A nanobody against a bacterial thioredoxin-like protein

How does a binder cover exposed, oily side chains while also satisfying the polar groups beside them? That was the problem posed by a site on a bacterial thioredoxin-like fold domain-containing protein, where helices and loops placed phenylalanine, valine and methionine near serine, lysine and open stretches of backbone.

The target sequence was: MGLFSKKKPEPVNARVKVLGPGCKKCQAMEKTVTTALAELGSTEEVAHVTDFPDIVAYGVMSTPALVIDEEVVSVGKALSVADAKQILSDKLG

The starting nanobody sequence was: EVQLVESGGGLVQPGGSLTLSCAASGFTFSINMMAWYRQAPGKKRELVAGINSGGTTGYMDSVKGRFTISRDNAKNSVYLQMNSLRAEDTAVYYCATLLELDYEVKEVWGQGTLVTVSS

This is the structural model for those sequences.
């Protein structure tokens, strides 16, 4: 019964994470955040956390959620690239 | 009308156990995730545990290994088994869900049930 239980490596040191089960809204959030990082000239990678136990461990139920340096900075909100750039600039420096 | 009604709270000694229940009505229970939150005096309400429609569970670190969330779709109920209770678990416990309506997500909360862990 463990055929799909073997975990894939996750980006362990990702500073920027998108939480969500992989729905279209979650994919859009990841794309928005990736675009915002590129516009800021950042090389940070974006990890996508899809496992429900891991998402709950961050203390959120509303997805997509954005986490920067282990801090939840947005939950259940559609972000524009401009909004994402502001948040990322403030948190990443 | 959508309602969540919690029960099972009470006074318990440290190290003790309680089971909380939440009866749901007015929505399709089996396809919605359910969660337990708690609010201690003077603190913000915090997520304790969640269970999705498929039965996958998740927990905050502070309760992992001590609390177990479960659901019974036939009874439209979600449960929280609390073991090895500590004074810091004292709080009003709330059952909650998220309902997706047209253009927004609506949070639905119960009235809460008080759990007091004290000698």
């Amino acid at each position: 019964m463990g055929l799909f239980s073997k975990k894939k490596p996750e980006p362990v040191n990702a500073r920027v994470k998108v939480l969500g089960p992989g729905c279209k809204k979650c994919q859009a959030m990841e794309k928005t955040v990736t675009t915002a990082l590129a516009e800021l000239g950042s090389t940070e990678e974006v990890a996508h956390v899809t496992d429900f136990p891991d998402i709950v461990a961050y203390g959120v139920m509303s997805t997509p959620a954005l986490v920067i340096d282990e801090e939840v900075v947005s939950v259940g909100k559609a972000l524009s690239v401009a909004d994402a750039k502001q948040i990322l600039s403030d948190k990443l420096g | 009308e959508v309602q969540l009604v919690e029960s099972g709270g009470g006074l318990v000694q440290p190290g003790g156990s309680l089971t909380l229940s939440c009866a749901a009505s007015g929505f399709t229970f089996s396809i919605n995730m359910m969660a337990w939150y708690r609010q201690a005096p003077g603190k913000k309400r915090e997520l304790v545990a969640g269970i999705n429609s498929g039965g996958t569970t998740g927990y905050m670190d502070s309760v992992k290994g001590r609390f177990t969330i479960s659901r019974d779709n036939a009874k439209n109920s979600v449960y929280l088994q609390m073991n090895s209770l500590r004074a810091e678990d004292t709080a009003v416990y709330y059952c909650a869900t998220l309902l997706e309506l047209d253009y927004e997500v609506k949070e639905v909360w119960g009235q809460g049930t008080l759990v007091t862990v004290s000698s």

All structures and outcomes here were computed, so statements about binding describe the quality of a predicted interface, untested by experiment. Numbering runs sequentially along each chain and follows no antibody scheme.

In the starting model, the binder's Met33, Ala35, Tyr37 and Leu98 gathered around target Met61. The binder's Met33, Asn52 and Thr56 met target Phe52, framework Leu47 lay against target Val56, Gly59 and Val60, and binder Glu100 formed a salt bridge with target Lys25. Each step altered the current lead, meaning the best design up to that point.

The first step put phenylalanine in place of Ile51 in CDR2, and predicted affinity decreased. The isoleucine had only grazed target Phe52, and the variant could not be placed on the target with confidence. So faint a contact did not explain the loss, although the ring may have fitted poorly within the nanobody itself. The starting design remained the lead.

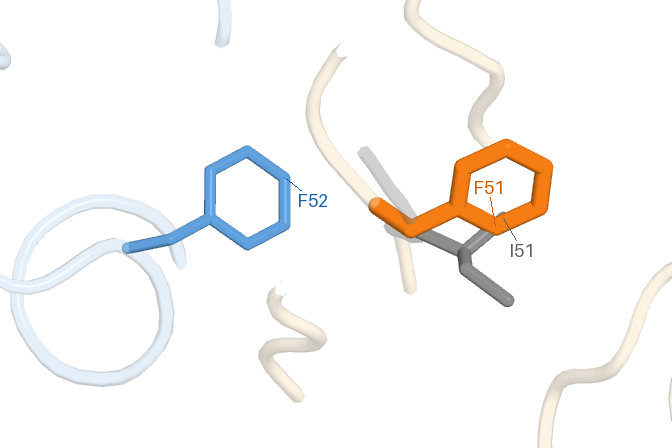
Phenylalanine in place of Ile51, laid onto the earlier design's pose near target Phe52, with the old side chain gray, the new one orange and the target residue blue. In every panel, a dashed line is a polar contact in that particular model; the text goes by what most predictions agree on, which may be fewer bonds.

Glycine in place of Leu101, in CDR3, was favored by the calculation. Neither residue kept a steady contact with the target in these models, so the contacts offered no direct explanation. Glycine can adopt backbone angles that other residues find costly, which may have helped the loop settle. This variant became the current lead.

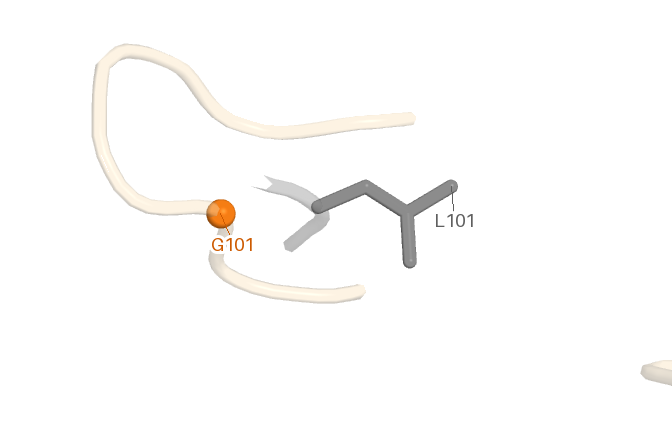
Glycine in place of Leu101, with no target residue near enough to be drawn.

With alanine in place of Tyr59, in CDR2, predicted affinity fell. The tyrosine had made glancing contact with target Val56 and Ala57, and the alanine variant had no reliable binding arrangement. The ring may have supported this part of the binder more than its light contacts suggested. The substitution was dropped.

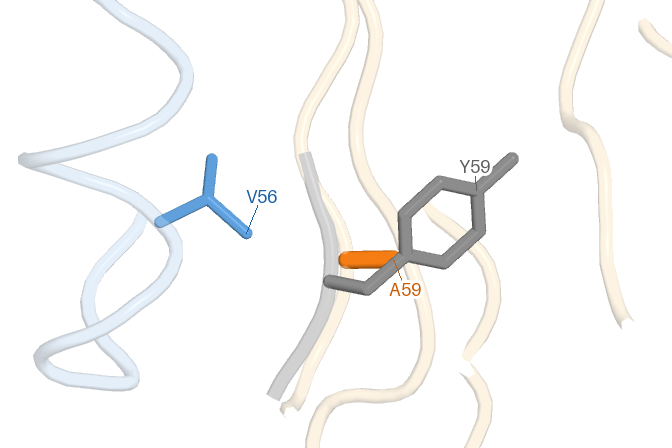
Alanine in place of Tyr59, shown with target Val56.

The next step combined isoleucine in place of Gly50, in CDR2, with threonine in place of Glu107, in CDR3. The calculation strongly disfavored the pair. Gly50 had just reached target Phe52 and Val56, while Glu107 had hydrogen-bonded to target Ser62. The variant's placement was uncertain. Crowding against the target helix, loss of the hydrogen bond, or both could have been responsible, and neither substitution was kept.

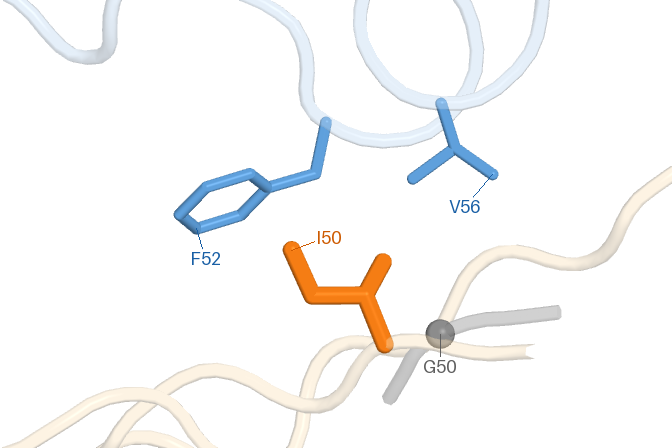
Isoleucine in place of Gly50, shown with target Phe52 and Val56.

Isoleucine in place of Thr57 came together with phenylalanine in place of Gly58, and predicted affinity decreased sharply. Both original CDR2 residues had brushed target Phe52 and Pro53, with the glycine also near target Val56. Larger hydrophobic groups can fill a gap beside such a patch, but here no dependable complex emerged, suggesting there was little gap to fill. The lead stayed as it was.

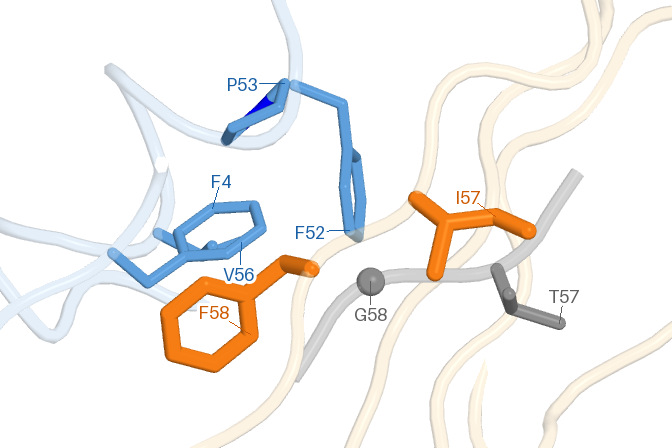
Isoleucine in place of Thr57 and phenylalanine in place of Gly58, shown with target Phe4, Phe52, Pro53 and Val56.

In CDR3, phenylalanine in place of Ala96 together with tyrosine in place of Glu107 was heavily disfavored. The alanine had been at the fringe of target Met61, and the glutamate had supplied the hydrogen bond to target Ser62. The model could not position the variant confidently. Either ring might have crowded this target loop, and the carboxylate was gone as well, so the cause remained unresolved. Both substitutions were discarded.

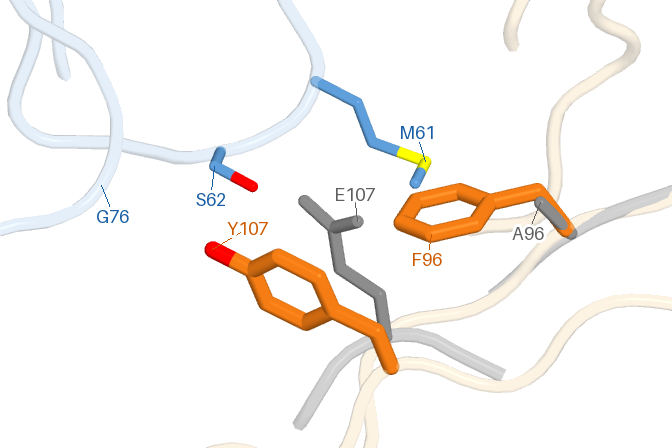
Phenylalanine in place of Ala96 and tyrosine in place of Glu107, laid onto the earlier design's pose with target Met61, Ser62 and Gly76.

Arginine in place of Ala35, in CDR1, paired with alanine in place of Gly58, in CDR2, brought a large decrease in predicted affinity. Ala35 had rested against target Met61, and Gly58 had skimmed target Phe52, Pro53 and Val56. The variant's contacts could not be established. A long, charged side chain seemed a poor match for a snug spot beside methionine, but the added methyl at position 58 could also have mattered. The lead was unchanged.

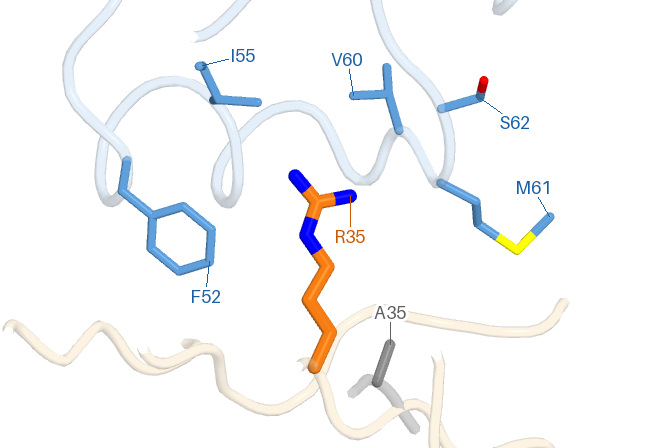
Arginine in place of Ala35, shown with target Phe52, Ile55, Val60, Met61 and Ser62.

Asparagine in place of Met33, in CDR1, with arginine in place of Thr56, in CDR2, was disfavored and set aside. The methionine had spanned target Phe52 and Met61, and the threonine had leaned on target Phe52 and Pro53. No trustworthy arrangement was found for the variant. Both substitutions put more polar groups opposite nonpolar surface, a plausible cost that could not be divided between them.

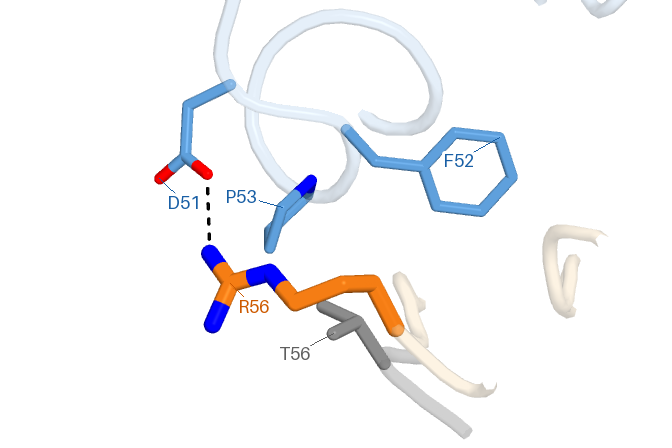
Arginine in place of Thr56, shown with target Asp51, Phe52 and Pro53.

Lysine in place of Gly50 was tried alone, and predicted affinity dropped steeply. Where the CDR2 glycine had lightly met target Phe52 and Val56, the lysine variant had no well-defined fit. A change at this position was therefore enough for a large loss, probably because a long, charged chain found neither room nor a partner there. Glycine stayed.

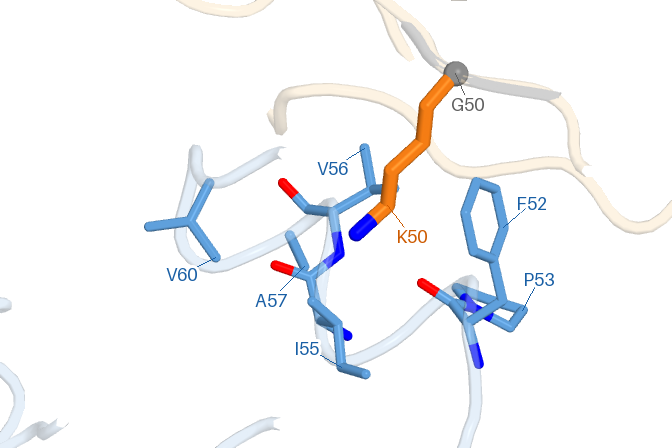
Lysine in place of Gly50, laid onto the earlier design's pose with target Phe52, Pro53, Ile55, Val56, Ala57 and Val60.

Aspartate in place of Asn52, also in CDR2, was disfavored by the calculation. The binder's asparagine had lain against the ring of target Phe52, and the variant's binding geometry was uncertain. Since the two side chains are almost the same shape, charge was the likely cause: a carboxylate is harder to strip of water than an amide, and an aromatic face offers it little in return. Asparagine was retained.

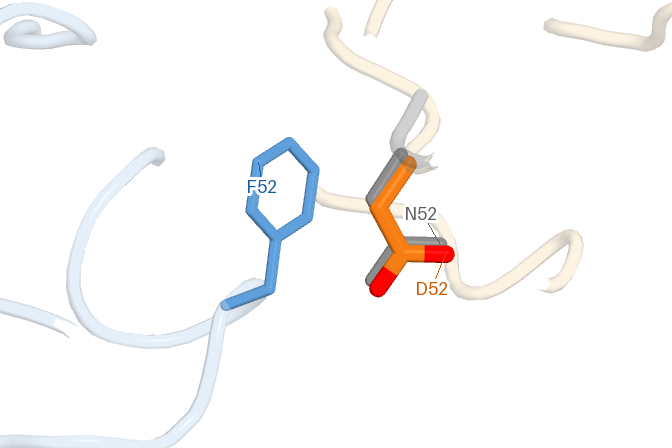
Aspartate in place of binder Asn52, shown with target Phe52.

Valine in place of Gly58 lowered predicted affinity greatly. The glycine's light contacts with target Phe52, Pro53 and Val56 gave way to a complex that could not be modelled with confidence. This step isolated position 58, which had previously changed only in pairs. All those results were consistent with CDR2 passing too close to the target helix to admit a side chain here, and the lead kept its glycine.

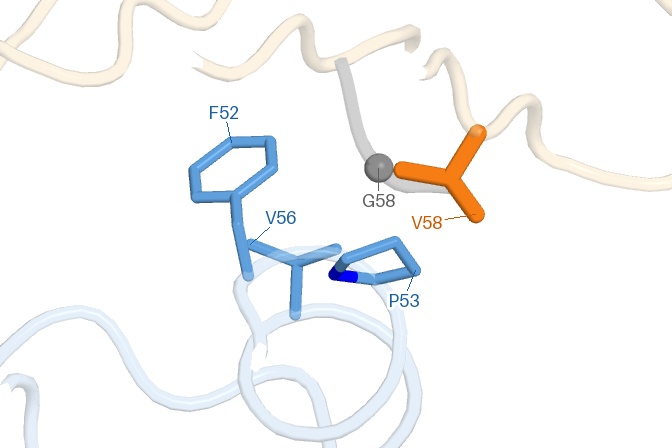
Valine in place of Gly58, shown with target Phe52, Pro53 and Val56.

Aspartate in place of Gly50 was strongly disfavored. Again no reliable fit replaced the glycine's slight contact with target Phe52 and Val56. Positive and negative side chains had now both fared badly here, as had a hydrophobic one within a pair. The simplest inference was a shortage of space, whatever the chemistry, and the current lead stood.

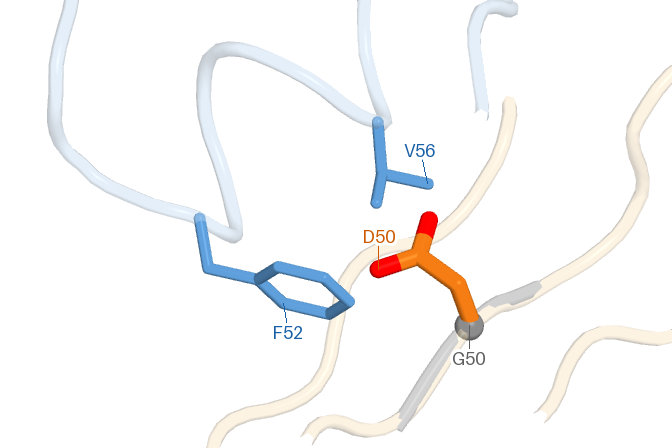
Aspartate in place of Gly50, laid onto the earlier design's pose with target Phe52 and Val56.

Phenylalanine in place of Tyr59, in CDR2, was combined with phenylalanine in place of Leu98, in CDR3, and predicted affinity increased. Position 59 grazed target Val56 and Ala57 as before. Leu98 had touched target Met61 and Ser62, whereas the new ring rested on Met61 alone, possibly benefiting from the attraction between aromatic rings and methionine sulfur. Elsewhere, binder Met33 lost contact with target Phe52, while the salt bridge from binder Glu100 to target Lys25, which had lapsed since the starting model, returned. Both substitutions passed into the current lead.

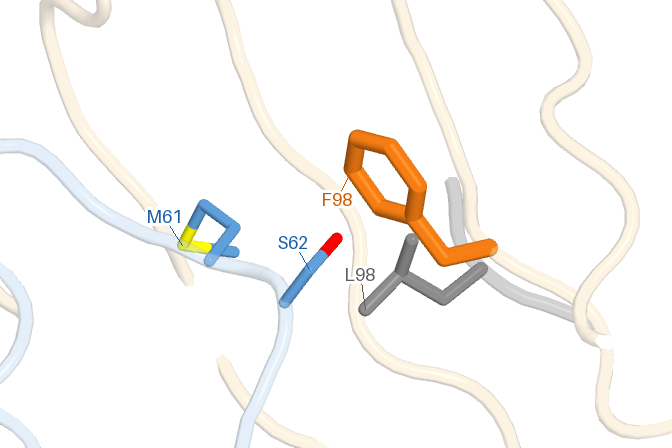
Phenylalanine in place of Leu98, shown with target Met61 and Ser62.

Tyrosine in place of Phe59 left predicted affinity essentially unchanged. Either ring made the same marginal contact with target Val56 and Ala57, so the hydroxyl appeared to matter little. This reversal also pointed to position 98 as the source of the preceding gain. The lead continued with Phe59.

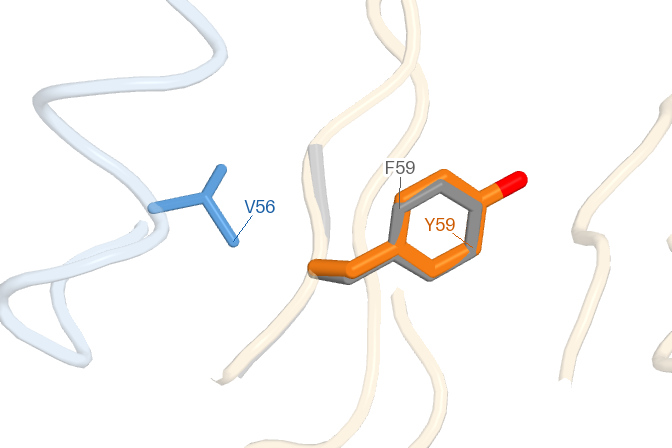
Tyrosine in place of Phe59, shown with target Val56.

Threonine in place of Ala35, in CDR1, along with phenylalanine in place of Thr56, in CDR2, was disfavored by a wide margin. Ala35 had sat against target Met61 and Thr56 against target Phe52 and Pro53, but the variant could not be reliably positioned. Each substitution enlarged a residue already in contact, so overpacking at either site was a reasonable guess. Neither was carried forward.

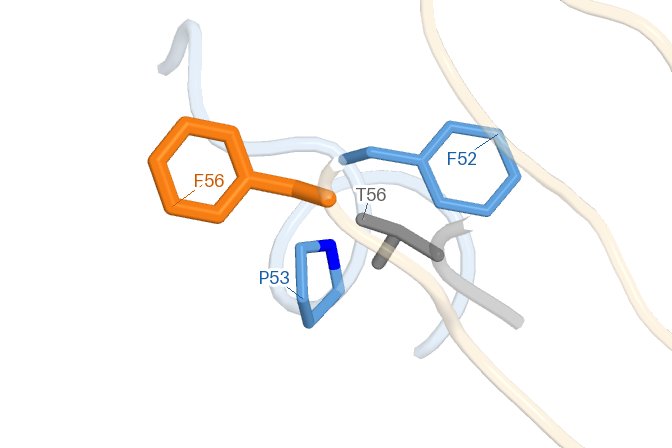
Phenylalanine in place of Thr56, shown with target Phe52 and Pro53.

With serine in place of Phe98, in CDR3, predicted affinity increased greatly. The ring had contacted only target Met61, while serine touched both Met61 and Ser62 and hydrogen-bonded to the latter. Binder Met33 regained target Phe52, binder Ala96 closed against target Met61, and binder Tyr103 formed a backbone-to-backbone hydrogen bond with target Ala78, although framework Leu47 lost a contact with Met61. Size alone could not explain this, since phenylalanine had outperformed leucine. The ring may have offered better packing than leucine, and serine a different, greater advantage through its polar bond and a closer seating of CDR3. This variant became the current lead.

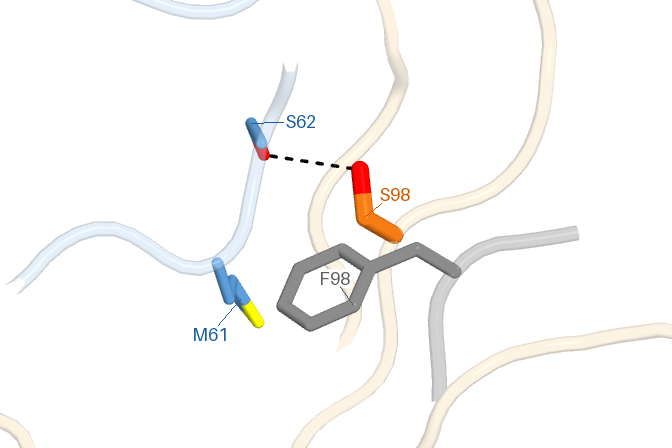
Serine in place of Phe98, shown with target Met61 and Ser62.

Arginine in place of Gly101, in CDR3, was disfavored by the calculation. In the current lead, the glycine's backbone hydrogen-bonded to target Lys25. Arginine held no lasting target contact, and framework Met60 also lost its contact with target Gly59. Repulsion from the lysine may have contributed, but uncharged leucine had also ranked below glycine, so backbone freedom was the explanation that suited both. Glycine was kept.

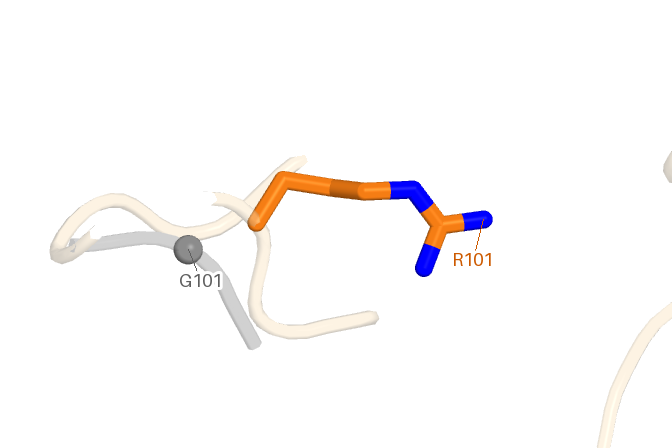
Arginine in place of Gly101, with no target residue near enough to be drawn.

The best design of the series carried phenylalanine in place of Tyr59, serine in place of Leu98 and glycine in place of Leu101. The calculation strongly favored it over the start, although its predicted interface was only moderately confident.

Its sequence was: EVQLVESGGGLVQPGGSLTLSCAASGFTFSINMMAWYRQAPGKKRELVAGINSGGTTGFMDSVKGRFTISRDNAKNSVYLQMNSLRAEDTAVYYCATSLEGDYEVKEVWGQGTLVTVSS

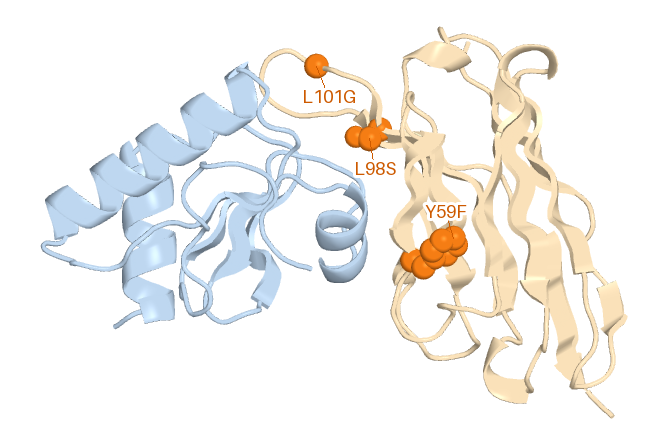
The whole final complex, with the target pale blue, the binder pale orange and the side chains that differ from the start as orange spheres.

What the predictions favored was a close fit around target Phe52 and Met61, bordered by polar bonds. The binder's Met33, Ala35, Tyr37, Ala96 and Trp109 gave Met61 a largely nonpolar surround, while its Met33, neutral Asn52 and compact Thr56 covered Phe52. Framework Leu47 and Met60 extended the packing around target Gly59. In CDR3, the favored design offered target Ser62 a small hydroxyl at position 98 and a carboxylate at 107, and met target Lys25 with Glu100 and the backbone of Gly101. The binder's Tyr103 and Val105 paired backbone to backbone with target Ala78 and Gly76, though those positions were never varied.

The predictions also favored keeping glycine at binder positions 50, 58 and 101, isoleucine at 51, and a ring at 59, with or without its hydroxyl. They argued against a negative charge at binder position 52 and, on the weaker evidence of paired substitutions, against enlarging Ala35, Thr56, Thr57 or Ala96, or replacing Met33 or Glu107. The clearest thing to avoid was a side chain at binder position 50 or 58, where a light contact with the target helix apparently left no room to spare.